A binder for this site on a bilaterian palmitoyl-protein hydrolase faces a mixed chemical problem. Nonpolar target side chains such as M138, F142, F151 and V177 lie among charged residues and stretches of polar backbone. Covering a nonpolar surface releases water, which is favorable, but a polar group buried along with it generally needs a new hydrogen-bonding partner.

Target sequence: MAPWTVTAEFLTGLCSEDPGIGHLADACPARFTVLFSHGNAVDLGQMSSFYIGLGTRINCNIFSYDYSGYGVSTGKPSEKNLYADIDAAWHALRSRYGISPENIILYGQSIGTVPTVDLASRFECAAVVLHSPLTSGMRVAFPDTKKTYCFDAFPNIEKVSKIPSPVLIIHGTEDEVIDFSHGLALFERCPKAVEPLWVEGAGHNDIELYSQYLERLRRFINQDLAAQHT

Starting binder: MITLKIRFSNPESAFDAHIERRPDGRISLRLLEPDGDDPRARVRFVLETDAGILAEWETEASRAEILAAIRELAR

This is the structural model for those sequences.
Amino acid sequence: MAPWTVTAEFLTGLCSEDPGIGHLADACPARFTVLFSHGNAVDLGQMSSFYIGLGTRINCNIFSYDYSGYGVSTGKPSEKNLYADIDAAWHALRSRYGISPENIILYGQSIGTVPTVDLASRFECAAVVLHSPLTSGMRVAFPDTKKTYCFDAFPNIEKVSKIPSPVLIIHGTEDEVIDFSHGLALFERCPKAVEPLWVEGAGHNDIELYSQYLERLRRFINQDLAAQHT
Amino acid sequence: MITLKIRFSNPESAFDAHIERRPDGRISLRLLEPDGDDPRARVRFVLETDAGILAEWETEASRAEILAAIRELAR
């Protein structure tokens, strides 16, 4: 079988609106680049508008990518593809675009938290954002289970303690897709977690409509991370 | 609502277990028993929402182990 290829969608942010003179980091206040791992069932056109708006509002470049082979073919494990895809995106940011790890924020949304936690548990970066995360695949269906089954997958709960970078966890208290207990359990097991954002009343897909979302992200990026350089 | 589908399949057939988490937190389970053991069978988990598939994965664990665990979880 031919190897699959991760396709980068775009790199956006405040710097992308400048004339494009060769001083990307120097010509723009955006020091950080977000490597964004999206959830499933997304419209790429709507995601482009979301990424541009996000990048502008938090003053970050946004690098997005698609998961190859996900949900498509006969017999291919989805989990393995997620890990390989983020590895390729990470390599591309560092090698092709010359972006240092200390300037990369790893951002995962929903199922996208799976590759995000995995990569973050292996490499140091500027920071990690976990948006509506899951603890494991089986625990989405059975959030109260205390057993780890051998047939389980997406074991974020086993990896989050190994993340050496600051972690912001965001979760809606009324999430009916990935129960709020997932965010709480990950927070309790993540020593590098900063003050989390629990969005009261929010569900799985509407966190970004709450004003607390951008306010907390801006504070994380502008105050917590920027303080490392003062 | 989350629906967990568990598919026991080979090129010719598929079997489903349908697990539903109810609003009151209770679990309901509907399980289609496969015809015998097929050594070619693969087990695929699919987590579905009203908006589409959240996640899916496969396992090499035995059907007997998985079914026993799911029945325990659904009690």
């Amino acid at each position: 079988m031919a190897p699959w290829t991760v396709t980068a969608e775009f790199l956006t942010g405040l710097c992308s609106e400048d004339p494009g003179i060769g001083h990307l980091a120097d010509a723009c206040p955006a020091r950080f680049t977000v490597l964004f791992s999206h959830g499933n069932a997304v419209d790429l056109g709507q995601m482009s508008s979301f990424y541009i708006g996000l990048g502008t509002r938090i003053n970050c470049n946004i690098f997005s990518y698609d998961y190859s082979g996900y949900g498509v073919s006969t017999g291919k494990p989805s989990e393995k593809n997620l890990y390989a895809d983020i590895d390729a995106a990470w390599h591309a940011l560092r090698s092709r675009y010359g972006i240092s790890p200390e300037n990369i924020i790893l951002y995962g949304q929903s199922i996208g938290t799976v590759p995000t936690v995995d990569l973050a548990s292996r490499f140091e970066c500027a920071a990690v954002v976990l948006h509506s995360p899951l603890t494991s695949g089986m625990r989405v269906a059975f959030p109260d289970t205390k057993k780890t089954y051998c047939f389980d997958a997406f074991p974020n709960i086993e990896k989050v303690s190994k993340i050496p970078s600051p972690v912001l966890i965001i979760h809606g208290t009324e999430d009916e897709v990935i129960d709020f207990s997932h965010g709480l359990a990950l927070f309790e097991r993540c020593p590098k977690a900063v003050e989390p954002l629990w969005v009261e009343g929010a569900g799985h897909n509407d966190i970004e409509l709450y004003s607390q979302y951008l306010e907390r992200l801006r504070r994380f990026i502008n105050q917590d991370l920027a303080a490392q350089h003062t | 609502m989350i629906t967990l589908k568990i598919r026991f399949s080979n090129p010719e057939s598929a079997f489903d277990a349908h697990i539903e988490r109810r609003p009151d937190g209770r679990i309901s389970l509907r399980l289609l028993e496969p015809d015998g053991d097929d050594p070619r069978a693969r087990v695929r988990f699919v987590l579905e929402t009203d908006a589409g598939i959240l996640a899916e994965w496969e396992t090499e664990a035995s059907r007997a182990e998985i079914l026993a665990a799911i029945r325990e979880l659904a009690r």

The binder has 75 residues and meets the target with five strands and a helix. Each variant is compared with the template, the best design so far, and mutations are always in the binder. All structures are predictions, and every change in binding is a computational model's assessment of them, not a measurement.

R to L at position 21, together with E to L at position 58, is predicted to weaken binding greatly. In the template, R21 on strand 2 rests against the target's P143, and E58 on strand 5 against its G75. The variant has no reliable docked structure, so the loss cannot be traced to either mutation.

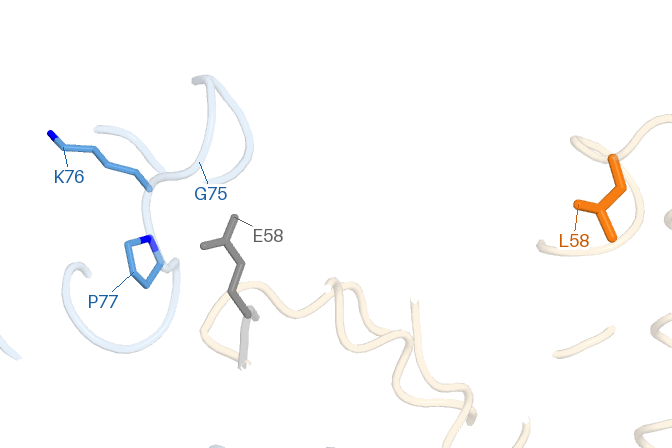
E to L at position 58, overlaid on the template's pose near target G75, K76 and P77, with the old side chain gray, the new one orange and the target's residues blue. Here and below, any dashes link polar atoms that lie close in one sampled model; the text counts only contacts that most of the models share.

With L to N at position 47, predicted binding is sharply reduced. L47, on strand 4, normally covers the target's G137 and V140, and with asparagine the model cannot place the binder with confidence. A polar amide is probably a poor substitute for hydrocarbon against this patch.

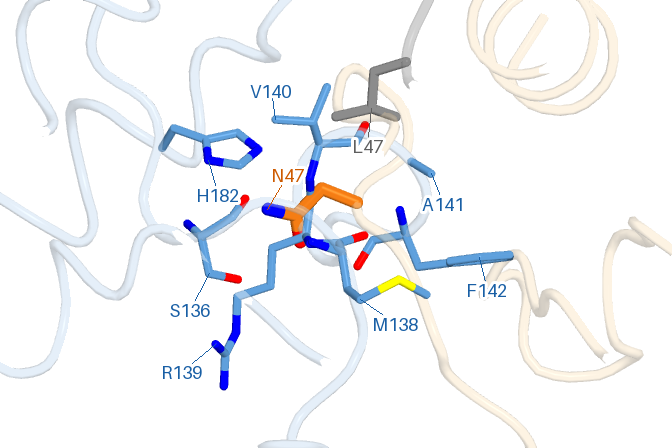
L to N at position 47, overlaid on the template's pose near target M138, V140 and A141.

A variant combining L to F at position 47 with I to L at position 70 is inferior by the score. F47 keeps the target's V140 and reaches M138 and A141, but leaves G137. In the helix, L70 settles against target F142, which I70 only grazed, while the binder's T49 loses target V177. The ring may be too bulky, although the two mutations cannot be separated.

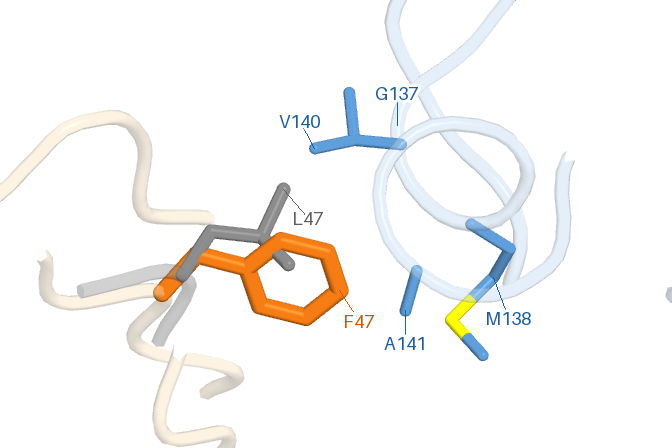
L to F at position 47, with target G137, M138, V140 and A141.

T to V at position 59 improves the modelled interface. Both residues sit on strand 5 against the target's F151, but valine has a methyl in place of the hydroxyl, which plausibly suits an aromatic neighbor better. Elsewhere the binder's R21 gains a hydrogen bond to the backbone of target A141 and its L73 reaches target T145, while its A61 leaves F151. This variant becomes the template.

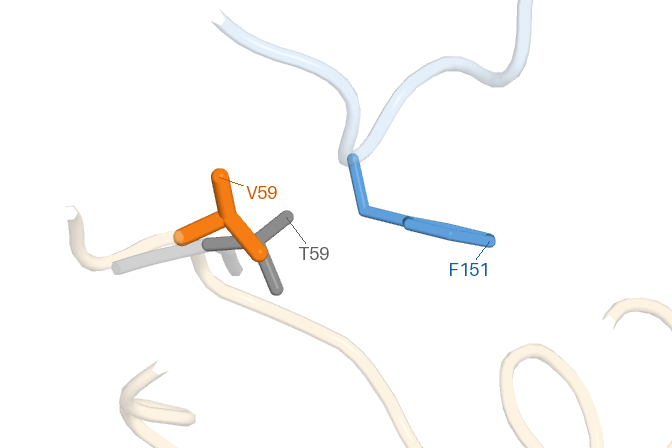
T to V at position 59, beside target F151.

R to K at position 42 leaves predicted binding essentially unchanged. Neither side chain makes a lasting target contact from this spot on strand 4, and the positive charge is conserved. The template keeps R42.

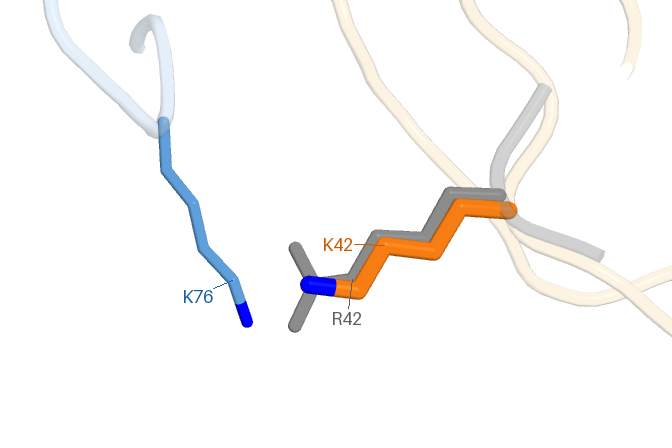
R to K at position 42, with target K76.

After A to V at position 69, the binder is predicted to bind more weakly. Valine touches the same target rings as alanine, Y149 and F151, and the binder's A61 and E65 also meet F151. However, its L4 and F45 both lose target M138, and R21 loses its hydrogen bond to A141. The extra bulk on the helix may nudge the binder out of its seat.

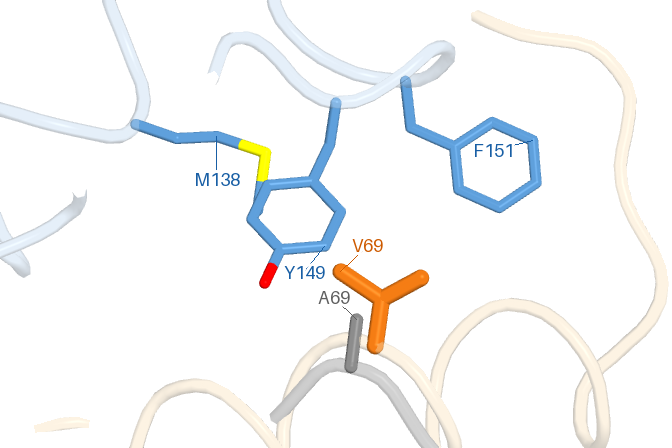
A to V at position 69, with target M138, Y149 and F151.

Pairing L to N at position 47 with L to H at position 54 makes the modelled interface deteriorate severely. In the template, L54 on strand 5 forms a backbone hydrogen bond to the target's N40 and lies against V177 and I178. No dependable pose emerges for the variant. Since N47 alone has the same effect, we learn little about histidine.

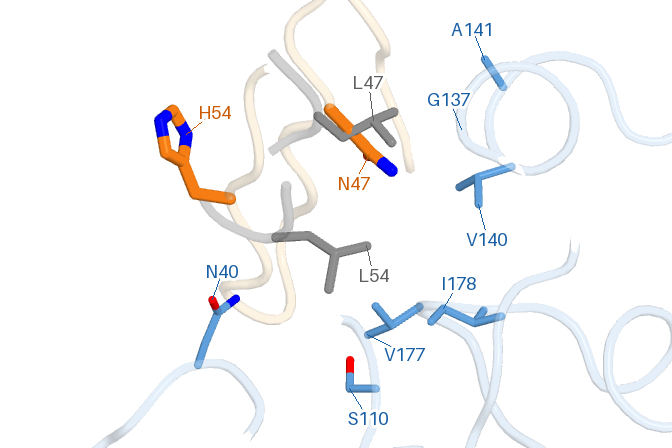
L to H at position 54 and L to N at position 47, with target N40, G137, V140, V177 and I178.

I to D at position 19, made with L to Y at position 54, greatly reduces predicted binding. D19, on strand 2, still touches the target's F142, but now offers the ring a carboxylate. Y54 retains the leucine's contacts and adds hydrogen bonds to target S110 and the backbone of I111. Yet the binder shifts, with its I2 losing target V177 and its L4 losing M138 and A141. Either mutation could be responsible, and the new hydrogen bonds do not compensate.

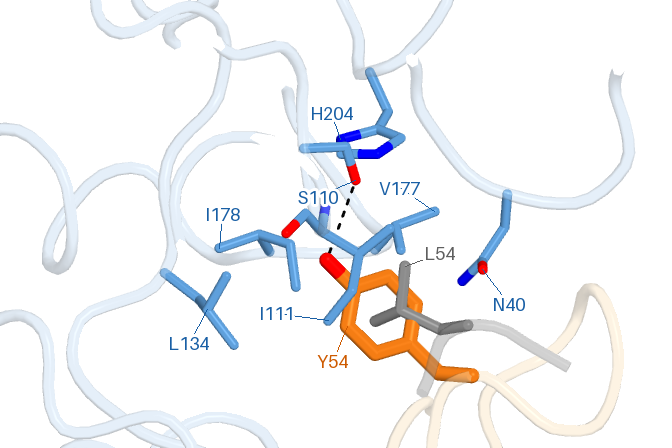
L to Y at position 54, with target N40, S110, I111, V177 and I178.

I to D at position 53 is predicted to weaken binding. Old and new side chains alike only skim the target's N40 and A41, while the binder's E56 loses target P77 and its L54 gains V140. These small changes do not clearly explain the result.

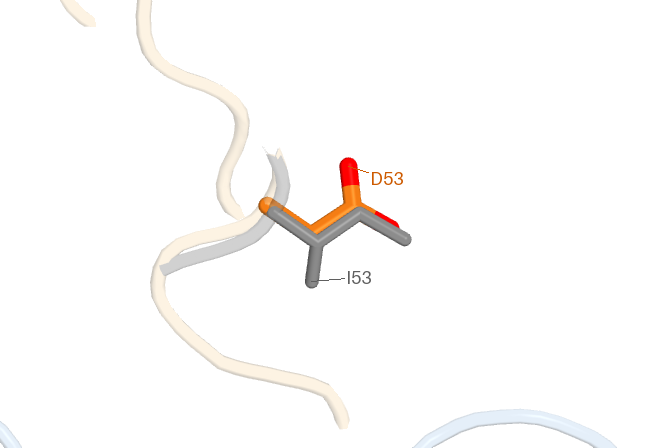
I to D at position 53, with no target residue close enough to be drawn.

The variant with A to K at position 55 is far inferior by the score. A55, on strand 5, fits against the target's I111 and F154, and lysine yields no trustworthy complex. The likely reason is that a long, charged chain cannot occupy a nonpolar space suited to a methyl group.

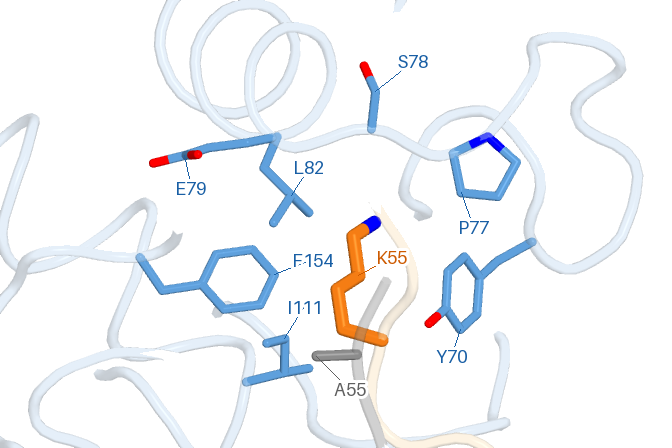
A to K at position 55, with target residues including P77, E79, I111 and F154.

With L to Q at position 47 and E to Q at position 56, predicted binding is much reduced. Q47 stays on the target's V140 and forms a hydrogen bond to the backbone of G137, while Q56 lies on P77 as the glutamate did. Next door, the binder's A55 loses both I111 and F154. The result fits a preference for a nonpolar residue at 47, though Q56 may contribute.

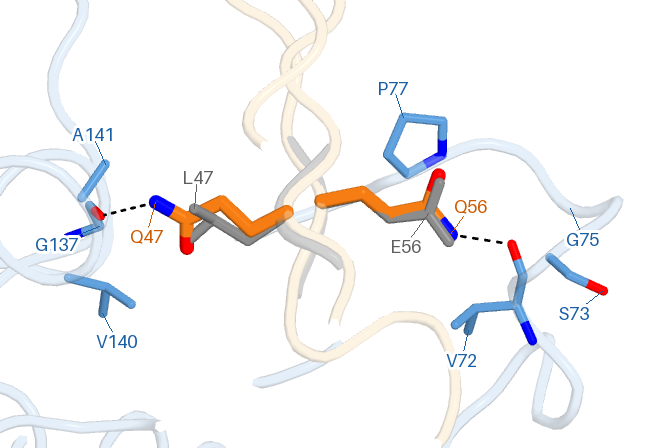
L to Q at position 47 and E to Q at position 56, with target P77, G137 and V140.

L to V at position 47 plus I to F at position 70 gives a design predicted to bind far more weakly. The shorter V47 keeps the target's V140 but no longer reaches G137. F70 spreads from target F142 onto M138 and F151, while the binder's L4 loses A141 and its A55 loses I111. A gap at 47, crowding at 70, or both could be the cause.

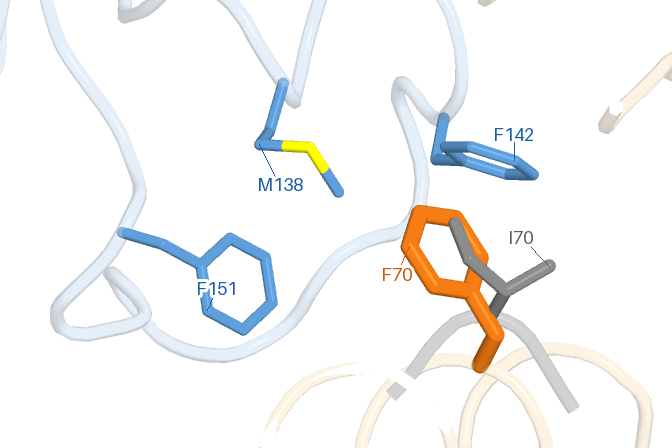
I to F at position 70, with target M138, F142 and F151.

The modelled interface deteriorates with L to Q at position 4. L4, on strand 1, covers the target's M138 and A141, whereas glutamine holds no stable contact. The binder's I2, R21 and I27 each lose an interaction too, and its D24 approaches the like-charged target E176. The leucine appears to steady its neighbors as well as bury surface.

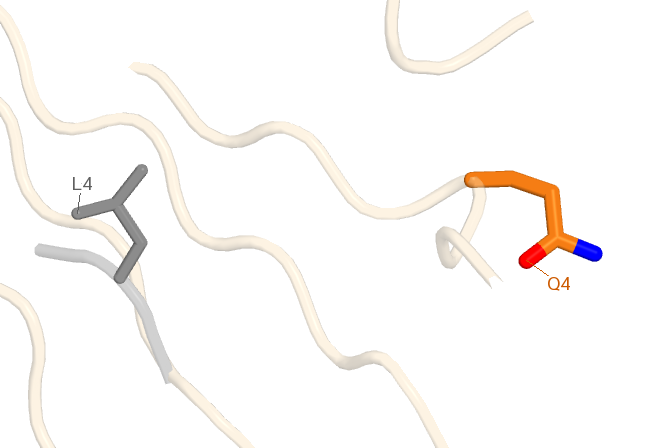
L to Q at position 4, with the template overlaid on the new pose and no target residue close enough to be drawn.

L to V at position 4 is predicted to weaken binding substantially. Valine is nonpolar, but it loses the target's M138 and only brushes A141. Taken with the glutamine result, this suggests that the position needs both leucine's reach and its hydrocarbon character.

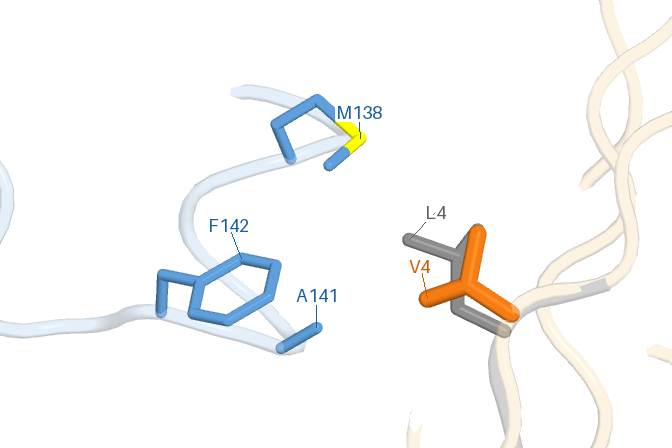
L to V at position 4, with target M138, A141 and F142.

When A to D at position 51 is combined with I to P at position 53, predicted binding is improved. Both positions are peripheral: loop residue 51 trades a glancing contact with the target's A41 for one with N205, and P53 scarcely meets N40. The binder's P23 gains target E176, and its L54 loses I178. Proline might stiffen the entry to strand 5, but the contacts do not explain the gain or assign it to one mutation. Both are carried into the new template.

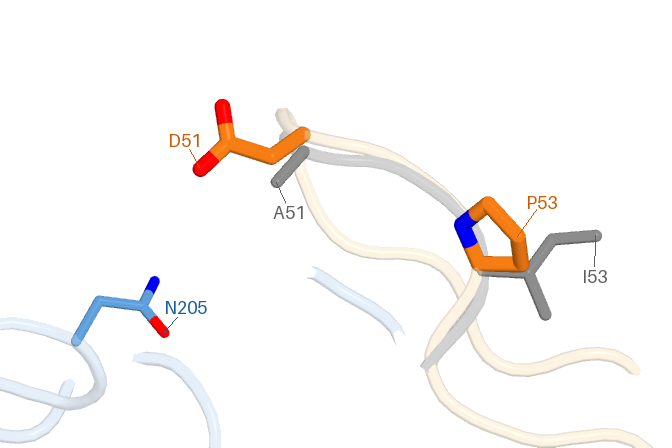
I to P at position 53 and A to D at position 51, with target N205.

R to L at position 21, now on its own, is far inferior by the score. In this template, R21 makes hydrogen bonds to the backbone of the target's V140, A141 and V177, and rests on P143. Leucine manages only a slight touch on A141, and the binder's P23 loses E176. Arginine's long reach and multiple hydrogen-bond donors probably secure this edge of the site.

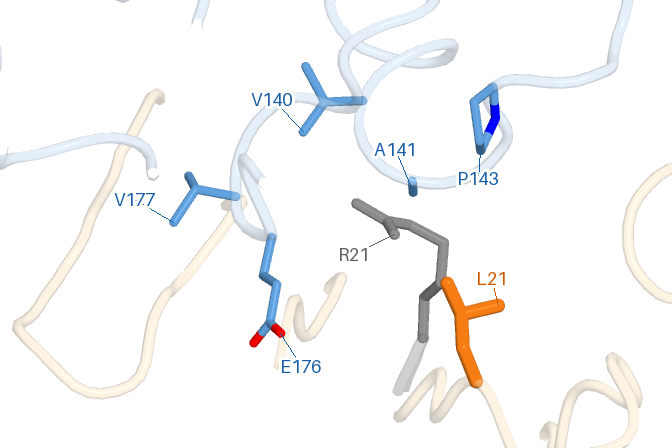
R to L at position 21, with target V140, A141, P143, E176 and V177.

With L to E at position 54, the modelled interface deteriorates markedly. The backbone hydrogen bond to the target's N40 survives, but the side-chain contact with V177 disappears, and the binder's A55 and P23 lose target I111 and E176. A carboxylate seems ill suited to the nonpolar spot that leucine fills.

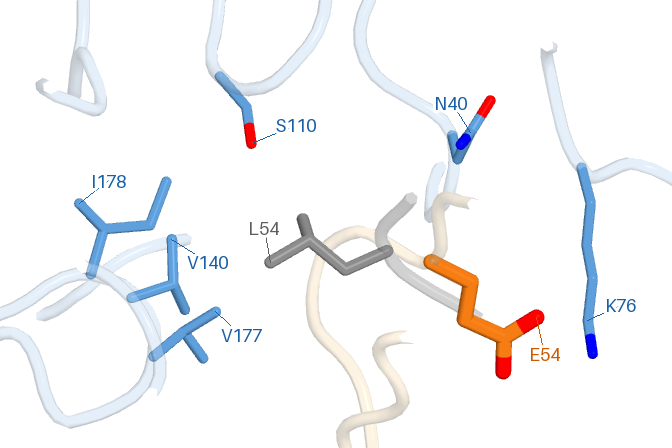
L to E at position 54, with target N40, V140, V177 and I178.

For F to Y at position 8, predicted binding is about the same. This loop residue has no persistent target contact with or without the hydroxyl. Small gains elsewhere, binder I2 on target A141 and binder E72 on target K147, make no clear difference, so F8 stays.

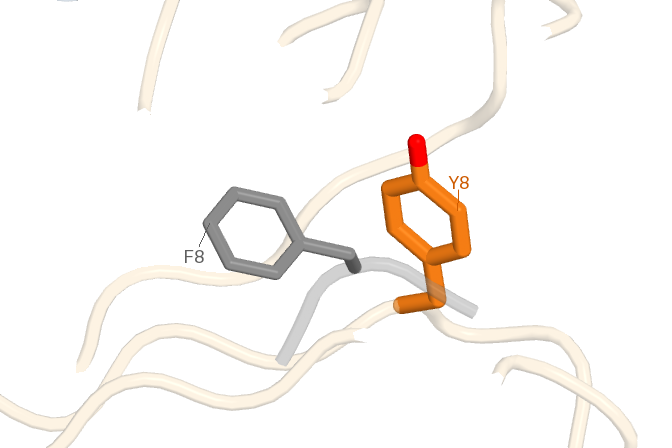
F to Y at position 8, with no target residue close enough to be drawn.

The best design overall carries T to V at position 59, A to D at position 51 and I to P at position 53. It is predicted to bind far more tightly than the starting binder, and its interface is modelled with confidence.

Final binder: MITLKIRFSNPESAFDAHIERRPDGRISLRLLEPDGDDPRARVRFVLETDDGPLAEWEVEASRAEILAAIRELAR

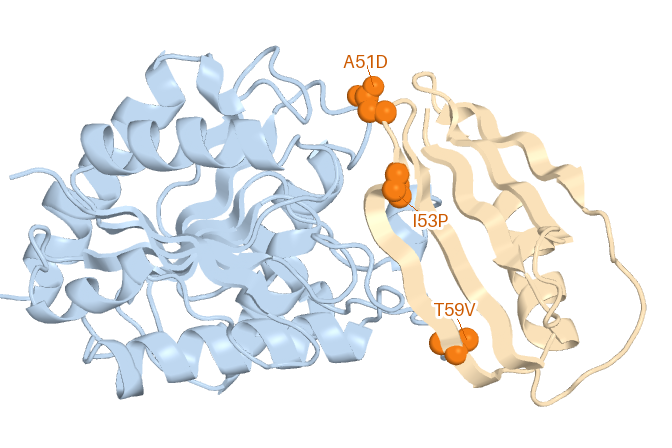
The whole final complex, with the target pale blue, the binder pale orange and the side chains that differ from the start as orange spheres.

For this target, the predictions favor a closely fitted nonpolar face. That means leucine at binder positions 4, 47 and 54, covering target M138, A141, G137, V140 and V177; alanine at 55 and 69, where room seems limited; and valine at 59 against target F151. The binder's F45 and W57 also cover the target's nonpolar center, and its E72 forms a salt bridge with target K147, though none of these is varied. At the edge, the predictions favor arginine at 21 to bond with the target's backbone, and D51 with P53 as a pair, while 8 and 42 tolerate conservative swaps. They disfavor polar or charged replacements at 4, 47, 54 and 55, a shorter side chain at 4 and extra bulk at 69, and they give little reason to add a contact if established ones are lost in exchange.